# Shaping a nanobody against a response regulator receiver protein

The target was a response regulator receiver protein from Haliscomenobacter, possibly one domain of a larger protein. Its binding site spanned helices and loops, with a cluster of acidic side chains beside a patch of aromatic and aliphatic ones.

Target sequence: MEKIHVAIVEDLTEFRERYSRLINLTEGFVCLPEHQFPCCEDSVPTLIEDPRIKVVIQDIGMPKGHINGIASMQQIKNKRQGLLFMIATVYIEDTYLFEALCAGADSYMLKTDPDAVFVHHLKELALENGRPFSGPLMRKILDVFRSQESDNNKIKPTAFQKQLLEKILEGEINEIAYTNEELAEELNRQVKEITREIRAIYKMLHVNNRKEMIKKYQSWKVRFFGFD

Starting nanobody: QVQLVESGGGLVQAGGSLRLSCAASGFTFSNSLMRWYRQAPGKEREWVAAIFPNGGITYYADSVKGRFTISRDNAKNTVYLQMNSLKPEDTAVYYCNVVLLLPGFEKEEYWGQGTQVTVSA

The predicted pose of the binder on its target:
């Protein structure tokens, strides 16, 4: 049986060595030294052109000045079919997970998973047509679907609440923290109306402050469900 | 502002022990990958140990395995390096390190100023 070739794209030497060792100890798998990359730029030509490589262990983040793992995966998928991407990360933030899914990740796992779990997921992905996710990440995905699948789509922002959220987000992108008074002026409304609607949005999103509101709206709405 | 402040370095005789501490601030410590590095005179900085956010997963360079133990106290935002059976070749400046993932999927490393460990024969 020909071995399944796995590539690693990981800037941190200790993790690149961990995964290469685990792969090379797994029967039926090989990670050649020339398929172990410290940055995405070095990996892209090989990942596009070497037909032996079937799976990529892709770190999501890269040092400043390098393209990130999501952008790299998209570039490769535009030119090559059939290459499977397992995203590996220590980071569990919603933004990273959903962006990776939208970009076409085939699997997503935490570096905190035990070695045996990594090996099991690698086999499931490569041999069994599975798309394994680490448990905590799958829970986040299920939480999103349960929110969306709720027959209680009653928890939707009104048109004004959407306008208010978009204005607050616009400010965040431009490094402007609008006060409620400024929002009232910008939207031609009463300050007490702005305050009331922000409180209603907090209840709707189950958040306690503006920072939490912004984070939840950005990661969930923009990346996964296509809100304007 | 990310800050890492090492302490606990000093002079110790071979076979002795030291415990290094790194106090961290300016980021969510409980979700961070914390590492120790060292740099001996005339040599490149080398990795020593790493500890994952959940504290149950640790990694060590071969040269220190079995002698050094990395640990963390998430309540105190502090990572530790217990160094036992010290050897003269362990003499180095020891650095605390964190790698954070910023918006746009950019990793950024932050370093402390370091603490000197000197092991005399």
């Amino acid at each position: 049986m020909e071995k399944i070739h796995v590539a690693i794209v990981e800037d941190l030497t200790e993790f690149r060595e961990r995964y290469s060792r685990l792969i090379n100890l797994t029967e039926g798998f090989v990670c050649l030294p020339e398929h172990q990359f410290p940055c995405c730029e070095d990996s892209v030509p090989t990942l596009i052109e070497d037909p032996r490589i079937k799976v990529v262990i892709q770190d999501i983040g890269m040092p400043k000045g390098h393209i990130n793992g999501i952008a790299s995966m998209q570039q490769i998928k535009n030119k090559r079919q059939g290459l499977l991407f397992m995203i590996a990360t220590v980071y569990i933030e919603d933004t990273y997970l959903f962006e990776a899914l939208c970009a076409g990740a085939d699997s997503y796992m935490l570096k905190t998973d035990p070695d045996a779990v990594f090996v099991h997921h690698l086999k499931e992905l490569a041999l069994e047509n599975g798309r394994p996710f680490s448990g905590p990440l799958m829970r986040k995905i299920l939480d999103v679907f349960r929110s969306q699948e709720s027959d209680n789509n009653k928890i939707k922002p009104t048109a004004f609440q959407k306008q208010l959220l978009e204005k607050i987000l616009e400010g965040e992108i431009n490094e402007i923290a609008y006060t409620n008074e400024e929002l009232a002026e910008e939207l031609n409304r009463q300050v007490k109306e702005i305050t009331r609607e922000i409180r209603a949005i907090y209840k709707m999103l189950h958040v306690n402050n503006r920072k939490e509101m912004i984070k939840k709206y950005q990661s969930w709405k923009v990346r996964f469900f296509g809100f304007d | 502002q990310v800050q890492l402040v090492e302490s606990g370095g000093g002079l110790v005789q071979a076979g002795g022990s030291l415990r290094l501490s790194c106090a961290a601030s300016g980021f969510t410590f409980s979700n961070s990958l914390m590492r120790w590095y060292r740099q001996a005179p005339g040599k490149e900085r080398e990795w020593v140990a790493a500890i994952f956010p959940n504290g149950g997963i640790t990694y060590y360079a071969d040269s220190v395995k079995g002698r050094f133990t990395i640990s963390r106290d998430n309540a105190k935002n502090t990572v530790y390096l217990q160094m036992n059976s010290l050897k003269p070749e362990d003499t180095a400046v020891y650095y605390c390190n964190v790698v954070l993932l910023l918006p746009g999927f950019e990793k950024e490393e932050y370093w402390g100023q370091g603490t000197q460990v000197t092991v005399s024969a």

All structures and binding effects here were predicted by computation, and none is an experimental finding. A script chose the edits and applied them to the best design so far, called the parent sequence. Numbering runs sequentially along each chain rather than following an antibody scheme, and CDR1, CDR2 and CDR3 are the nanobody's variable loops.

## The middle of CDR3

The first design changed F to I at position 105. The binder's F105 lay against target I60, N68, I70, Y96 and E99, and shared a backbone hydrogen bond with target M62. Predicted binding was on par with the parent sequence, which stayed in place. Isoleucine kept those contacts except for E99 and the M62 bond, while binder L101 and G104 also lost hydrogen bonds. The patch apparently did not require an aromatic ring.

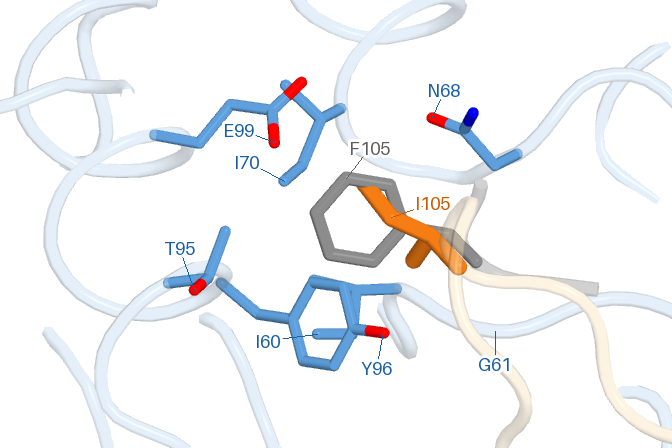
F to I at position 105, with the old side chain gray, the new one orange, and target residues including I60, I70 and Y96 blue. Each close-up shows one of several predicted models, with close polar atoms joined by dashes; the text goes by what most predictions agree on, which may be fewer bonds.

Next came L to Y at position 102 and E to Y at position 106. L102 only grazed target Y96, and E106 rested against target K64. This variant's modelled grip was no tighter or looser than before, and it was set aside. Each tyrosine touched what its predecessor had, and binder K107 gained a hydrogen bond to the backbone of target G61. The rings seemed to find little extra surface.

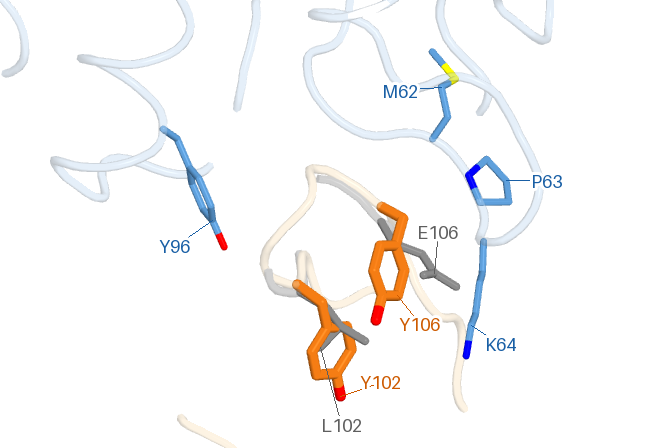
L to Y at position 102 and E to Y at position 106, with target M62, P63, K64 and Y96.

Another design paired G to R at position 104 with F to L at position 105. G104 made a backbone hydrogen bond with target N68, while F105 occupied the target patch around I60, I70 and Y96. With these edits, affinity was predicted to increase, and the design became the parent sequence. R104 made a backbone hydrogen bond with target Y96 in place of N68, as binder L101 lost its own bond to Y96. L105 kept the phenylalanine's contacts apart from target E99, and binder P53 reached target V90. The loop may have settled more favorably, though neither edit could be credited alone.

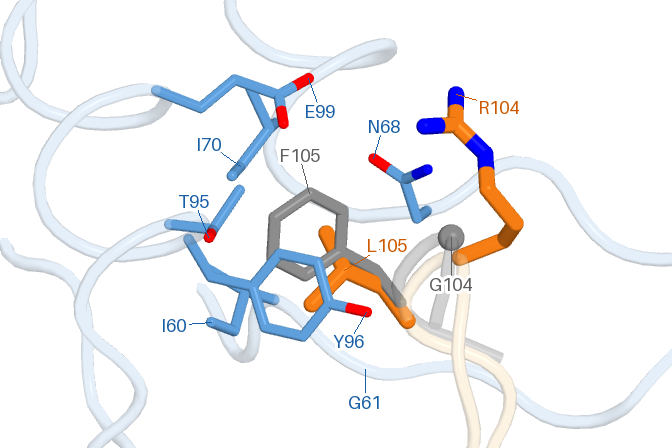
G to R at position 104 and F to L at position 105, with target I60, N68, I70 and Y96.

## The flanks of CDR3

V to Y at position 99 came with E to I at position 106. V99 had a backbone hydrogen bond with target Y91, and E106 touched target K64. The pair seemed to hurt predicted binding and was dropped. Both contacts survived, and Y99 added a hydrogen bond to target D11 while pressing against D11 and L12. The contacts did not explain the decline.

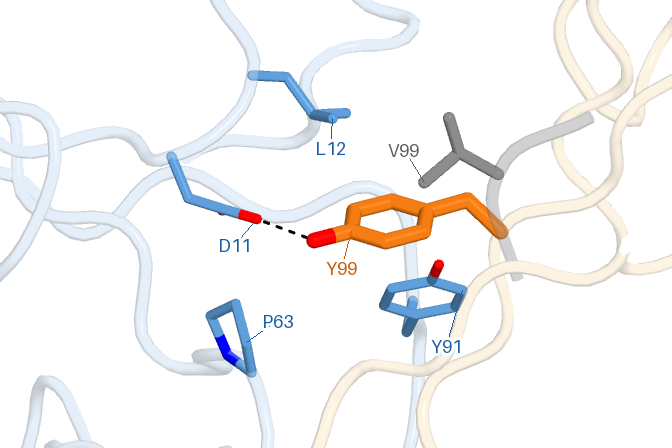
V to Y at position 99, with target D11, L12, P63 and Y91.

The next edits were E to D at position 106 and K to L at position 107. E106 leaned on target K64. K107 formed salt bridges with target E10, D11 and D59, lay along G61 and M62, and bonded backbone to backbone with M62, all close to the target's positively charged K111. With these edits, the binder was predicted to grip far worse, so the parent sequence stood. No reliable bound arrangement emerged. Losing the positive charge at an acidic cluster was a plausible cause, although the edits were not tested separately.

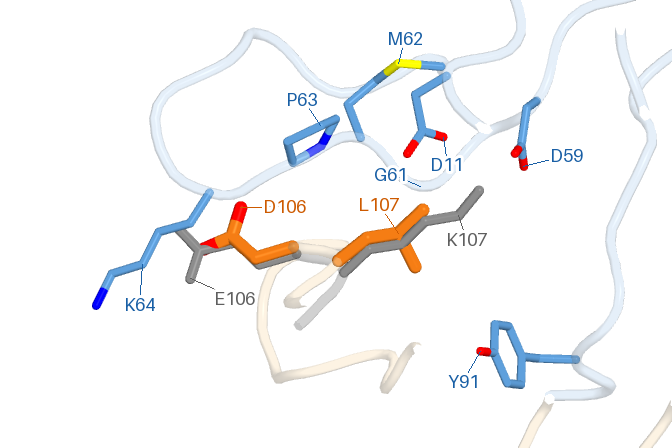
E to D at position 106 and K to L at position 107, with target D11, D59, M62 and K64.

## CDR2 and CDR3 together

N to S at position 54 was combined with L to I at position 101. N54 brushed target T112, and L101 sat against target Y91. In sum, the prediction was a setback, and neither edit was kept. The binder could not be placed with confidence. Isoleucine branches closer to the backbone than leucine and might have disturbed CDR3, but the serine could also have mattered.

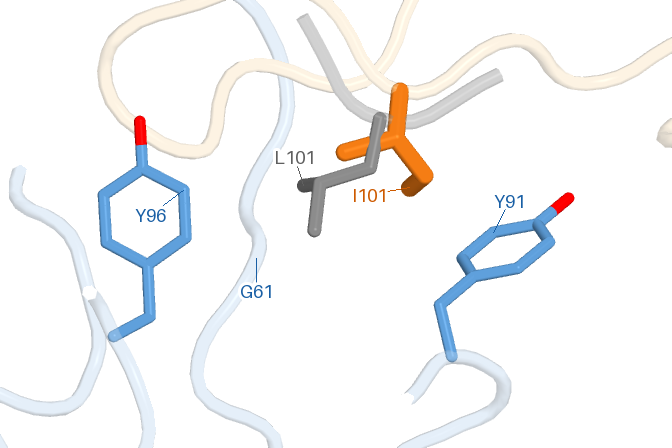
L to I at position 101, with target G61, Y91 and Y96.

Then came I to L at position 57 and L to E at position 102. I57 contacted target T112, while L102 skimmed target Y96. Computed binding was looser than for the parent sequence, which was retained. The modelled complex was too uncertain to show new contacts, leaving both the altered shape and the added charge as possible causes.

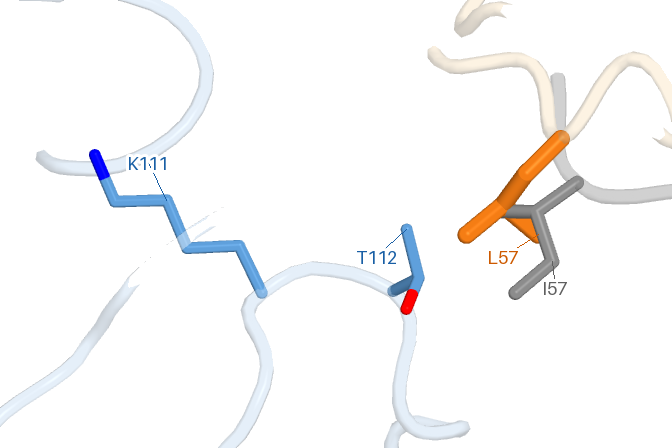
I to L at position 57, with target K111 and T112.

The following design made the edits F to E at position 52 and L to Y at position 105. F52 touched target F15, K111 and T112, and L105 sat in the patch around target I70. The predicted grip was about the same as before, so the parent sequence stayed. E52 kept the ring's neighbors, adding a salt bridge to target R18 and a hydrogen bond to the T112 backbone. Y105 hydrogen-bonded to target E99, and binder Y59 reached target E14 and F15, but R104 lost its bond to target Y96. The cost of taking polar groups out of water may have offset the gains.

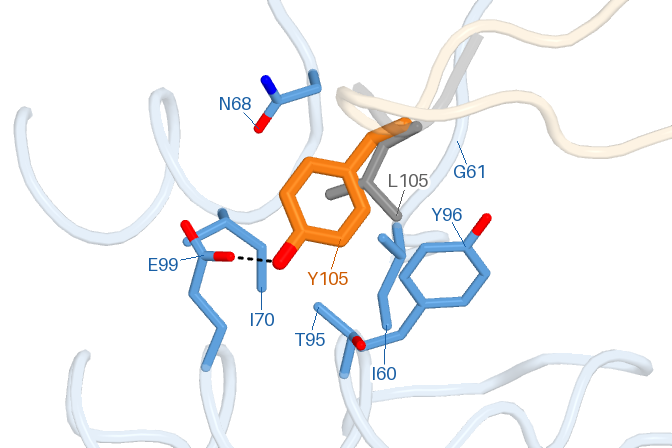
L to Y at position 105, with target I60, I70, Y96 and E99.

## Around the target's acidic cluster

A single edit changed K to R at position 107, where the lysine paired with target E10, D11 and D59. Affinity was expected to decrease with this edit, and it was discarded. Arginine preserved the salt bridges and the bond to target M62, and hydrogen-bonded to the G61 backbone. Its close packing, however, shifted from target D11 and M62 to L12. Lysine's compact tip probably suited the space better than arginine's broad, flat one.

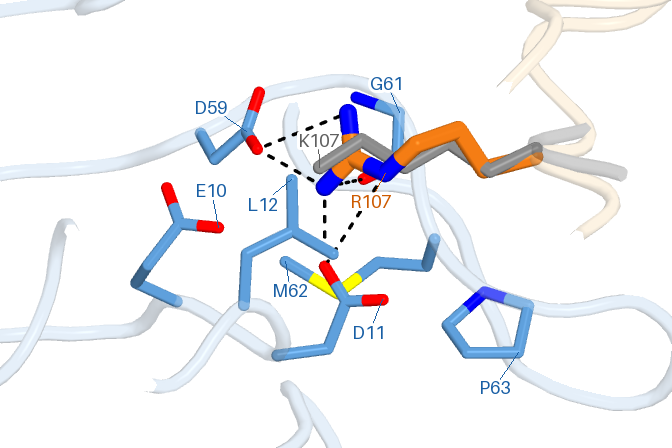
K to R at position 107, with target E10, D11, L12 and D59.

L to W at position 105 was then paired with K to Y at position 107. The leucine touched target I60, N68, I70 and Y96, and the lysine engaged the acidic cluster. In the prediction, this hurt binding badly, and the parent sequence was kept. There was no trustworthy complex to inspect. The missing charge, the bulk of the new rings, or both could have been responsible.

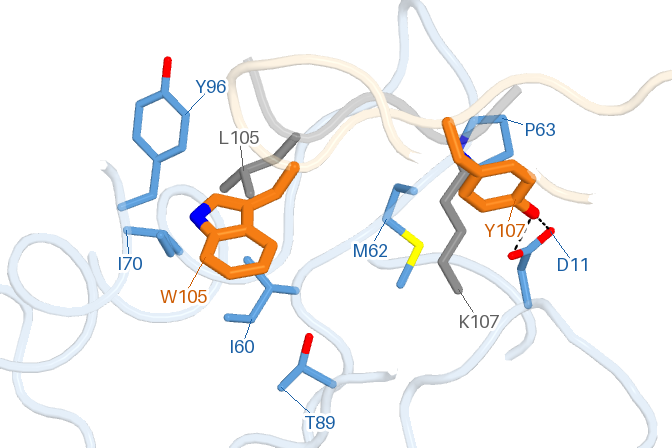
L to W at position 105 and K to Y at position 107, with target D11, I60, M62, I70 and Y96.

Another design combined L to Y at position 102 with E to I at position 106, replacing residues that grazed target Y96 and rested on target K64, respectively. This binder gripped about the same in the model and was not carried forward. Its contacts were unchanged, suggesting that both positions had some freedom. It also pointed toward Y99 as the likelier problem in the earlier design containing I106.

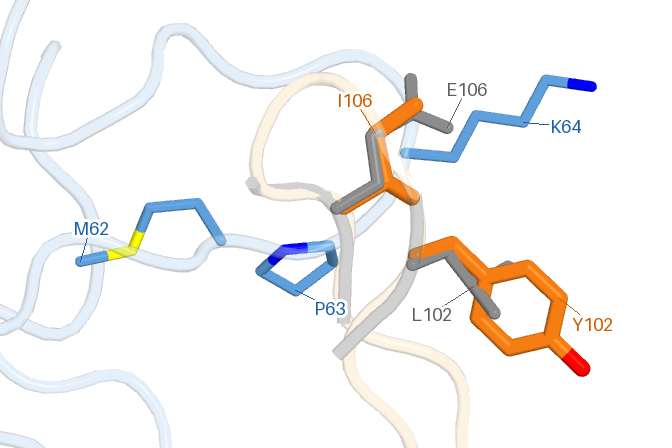
L to Y at position 102 and E to I at position 106, with target M62, P63 and K64.

## The surface around target F15 and T112

Next was F to D at position 52, where the ring met target F15, K111 and T112. The computed result was an improvement, and this became the parent sequence. D52 touched only T112, but binder A50 now reached target E14, and Y59 reached E14 and F15. A shorter side chain may have let CDR2 sit closer, with its negative charge suiting the nearby target K111 and R18. The design with the longer E52 had also gained those Y59 contacts, so they were unlikely to be the whole explanation.

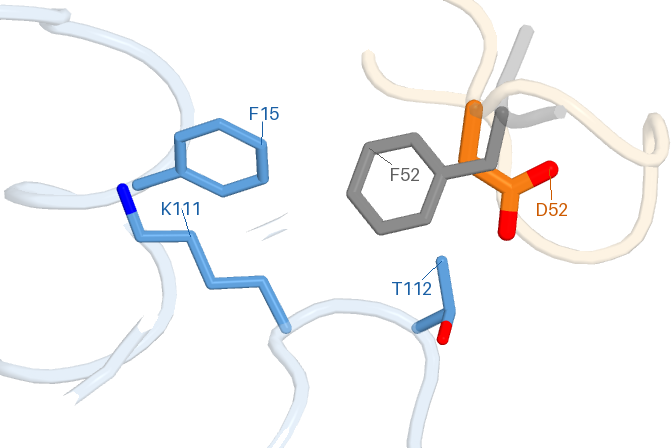
F to D at position 52, with target F15, K111 and T112.

L to F at position 33, in CDR1, came with L to F at position 100. L33 touched target F15, and L100 had only a glancing contact with target Y91. Predicted binding was tighter, and both edits entered the parent sequence. F33 spanned target F15, V90, K111 and T112, whereas F100 still hardly reached Y91. Binder W47 gained contact with target T13, and L101 with target Y96, while V99 lost contact with target L12. A backbone hydrogen bond to Y96 passed from binder R104 to L102. F33 plausibly covered surface vacated by F52, although its effect was not isolated.

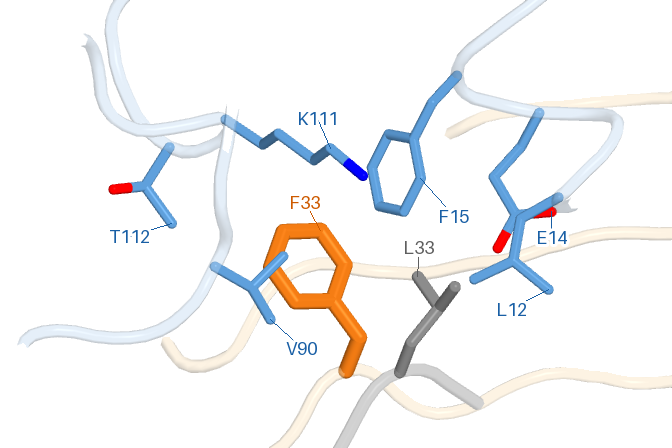
L to F at position 33, with target F15, V90, K111 and T112.

## The patch around target I60 and Y96

The next edit was L to P at position 105. The leucine contacted target I60, N68, I70 and Y96 and shared a backbone hydrogen bond with M62. The modelled grip was far looser than before, and the edit was dropped. Proline lost I70 and the M62 bond, and binder F33 lost target K111. Isoleucine had given up the same bond without a penalty, so proline's rigid ring probably did further harm by constraining the loop.

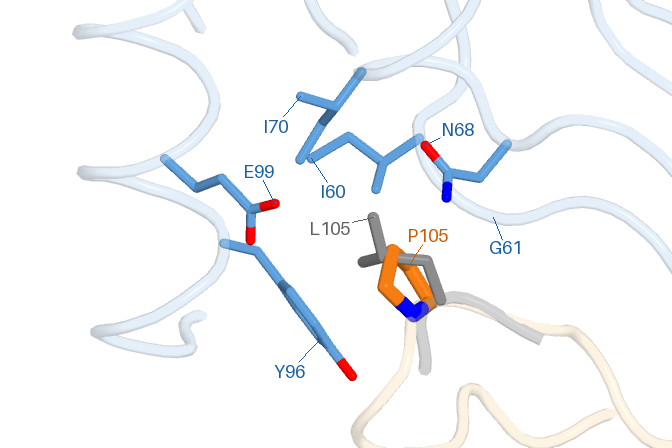
L to P at position 105, with target I60, N68, I70 and Y96.

F to L at position 33 was then combined with L to P at position 105. F33 covered target F15, V90, K111 and T112, and L105 filled the patch around target I70. With both edits, affinity was predicted to fall sharply, and neither was kept. The binder's position could not be established reliably. Proline alone had caused a large decline, so the effect of restoring L33 remained unclear.

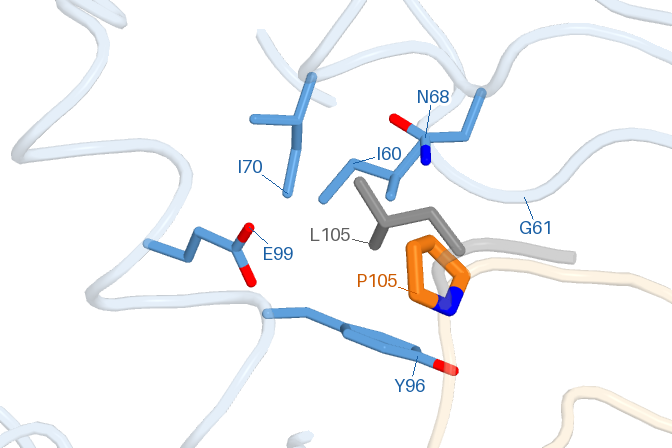
L to P at position 105 in the paired design, with target I60, N68, I70 and Y96.

## What this target wants from a binder

The best design carried L to F at positions 33 and 100, F to D at position 52, G to R at position 104, and F to L at position 105. It was predicted to bind far better than the starting nanobody, with moderate confidence in the modelled interface.

Final sequence: QVQLVESGGGLVQAGGSLRLSCAASGFTFSNSFMRWYRQAPGKEREWVAAIDPNGGITYYADSVKGRFTISRDNAKNTVYLQMNSLKPEDTAVYYCNVVFLLPRLEKEEYWGQGTQVTVSA

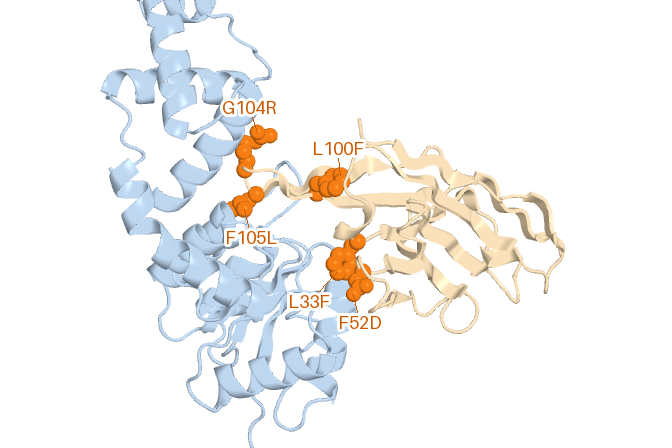
The whole final complex, with the target pale blue, the binder pale orange, and side chains that differ from the start as orange spheres.

The predictions favored a CDR3 anchored by lysine at position 107, facing target E10, D11 and D59, and by a hydrophobic side chain at 105, facing target I60, I70 and Y96. Leucine served there in the best design, alongside R104, though isoleucine, phenylalanine and tyrosine also appeared to fit. Around target F15 and T112, they favored a short, acidic aspartate at binder position 52 and a phenylalanine at 33, introduced together with F100.

Binder positions 102 and 106 tolerated some edits without benefit, while paired designs that altered N54, I57, V99 or L101 fared worse. Above all, the predictions argued against proline at 105 and against replacing K107, even with another positive residue.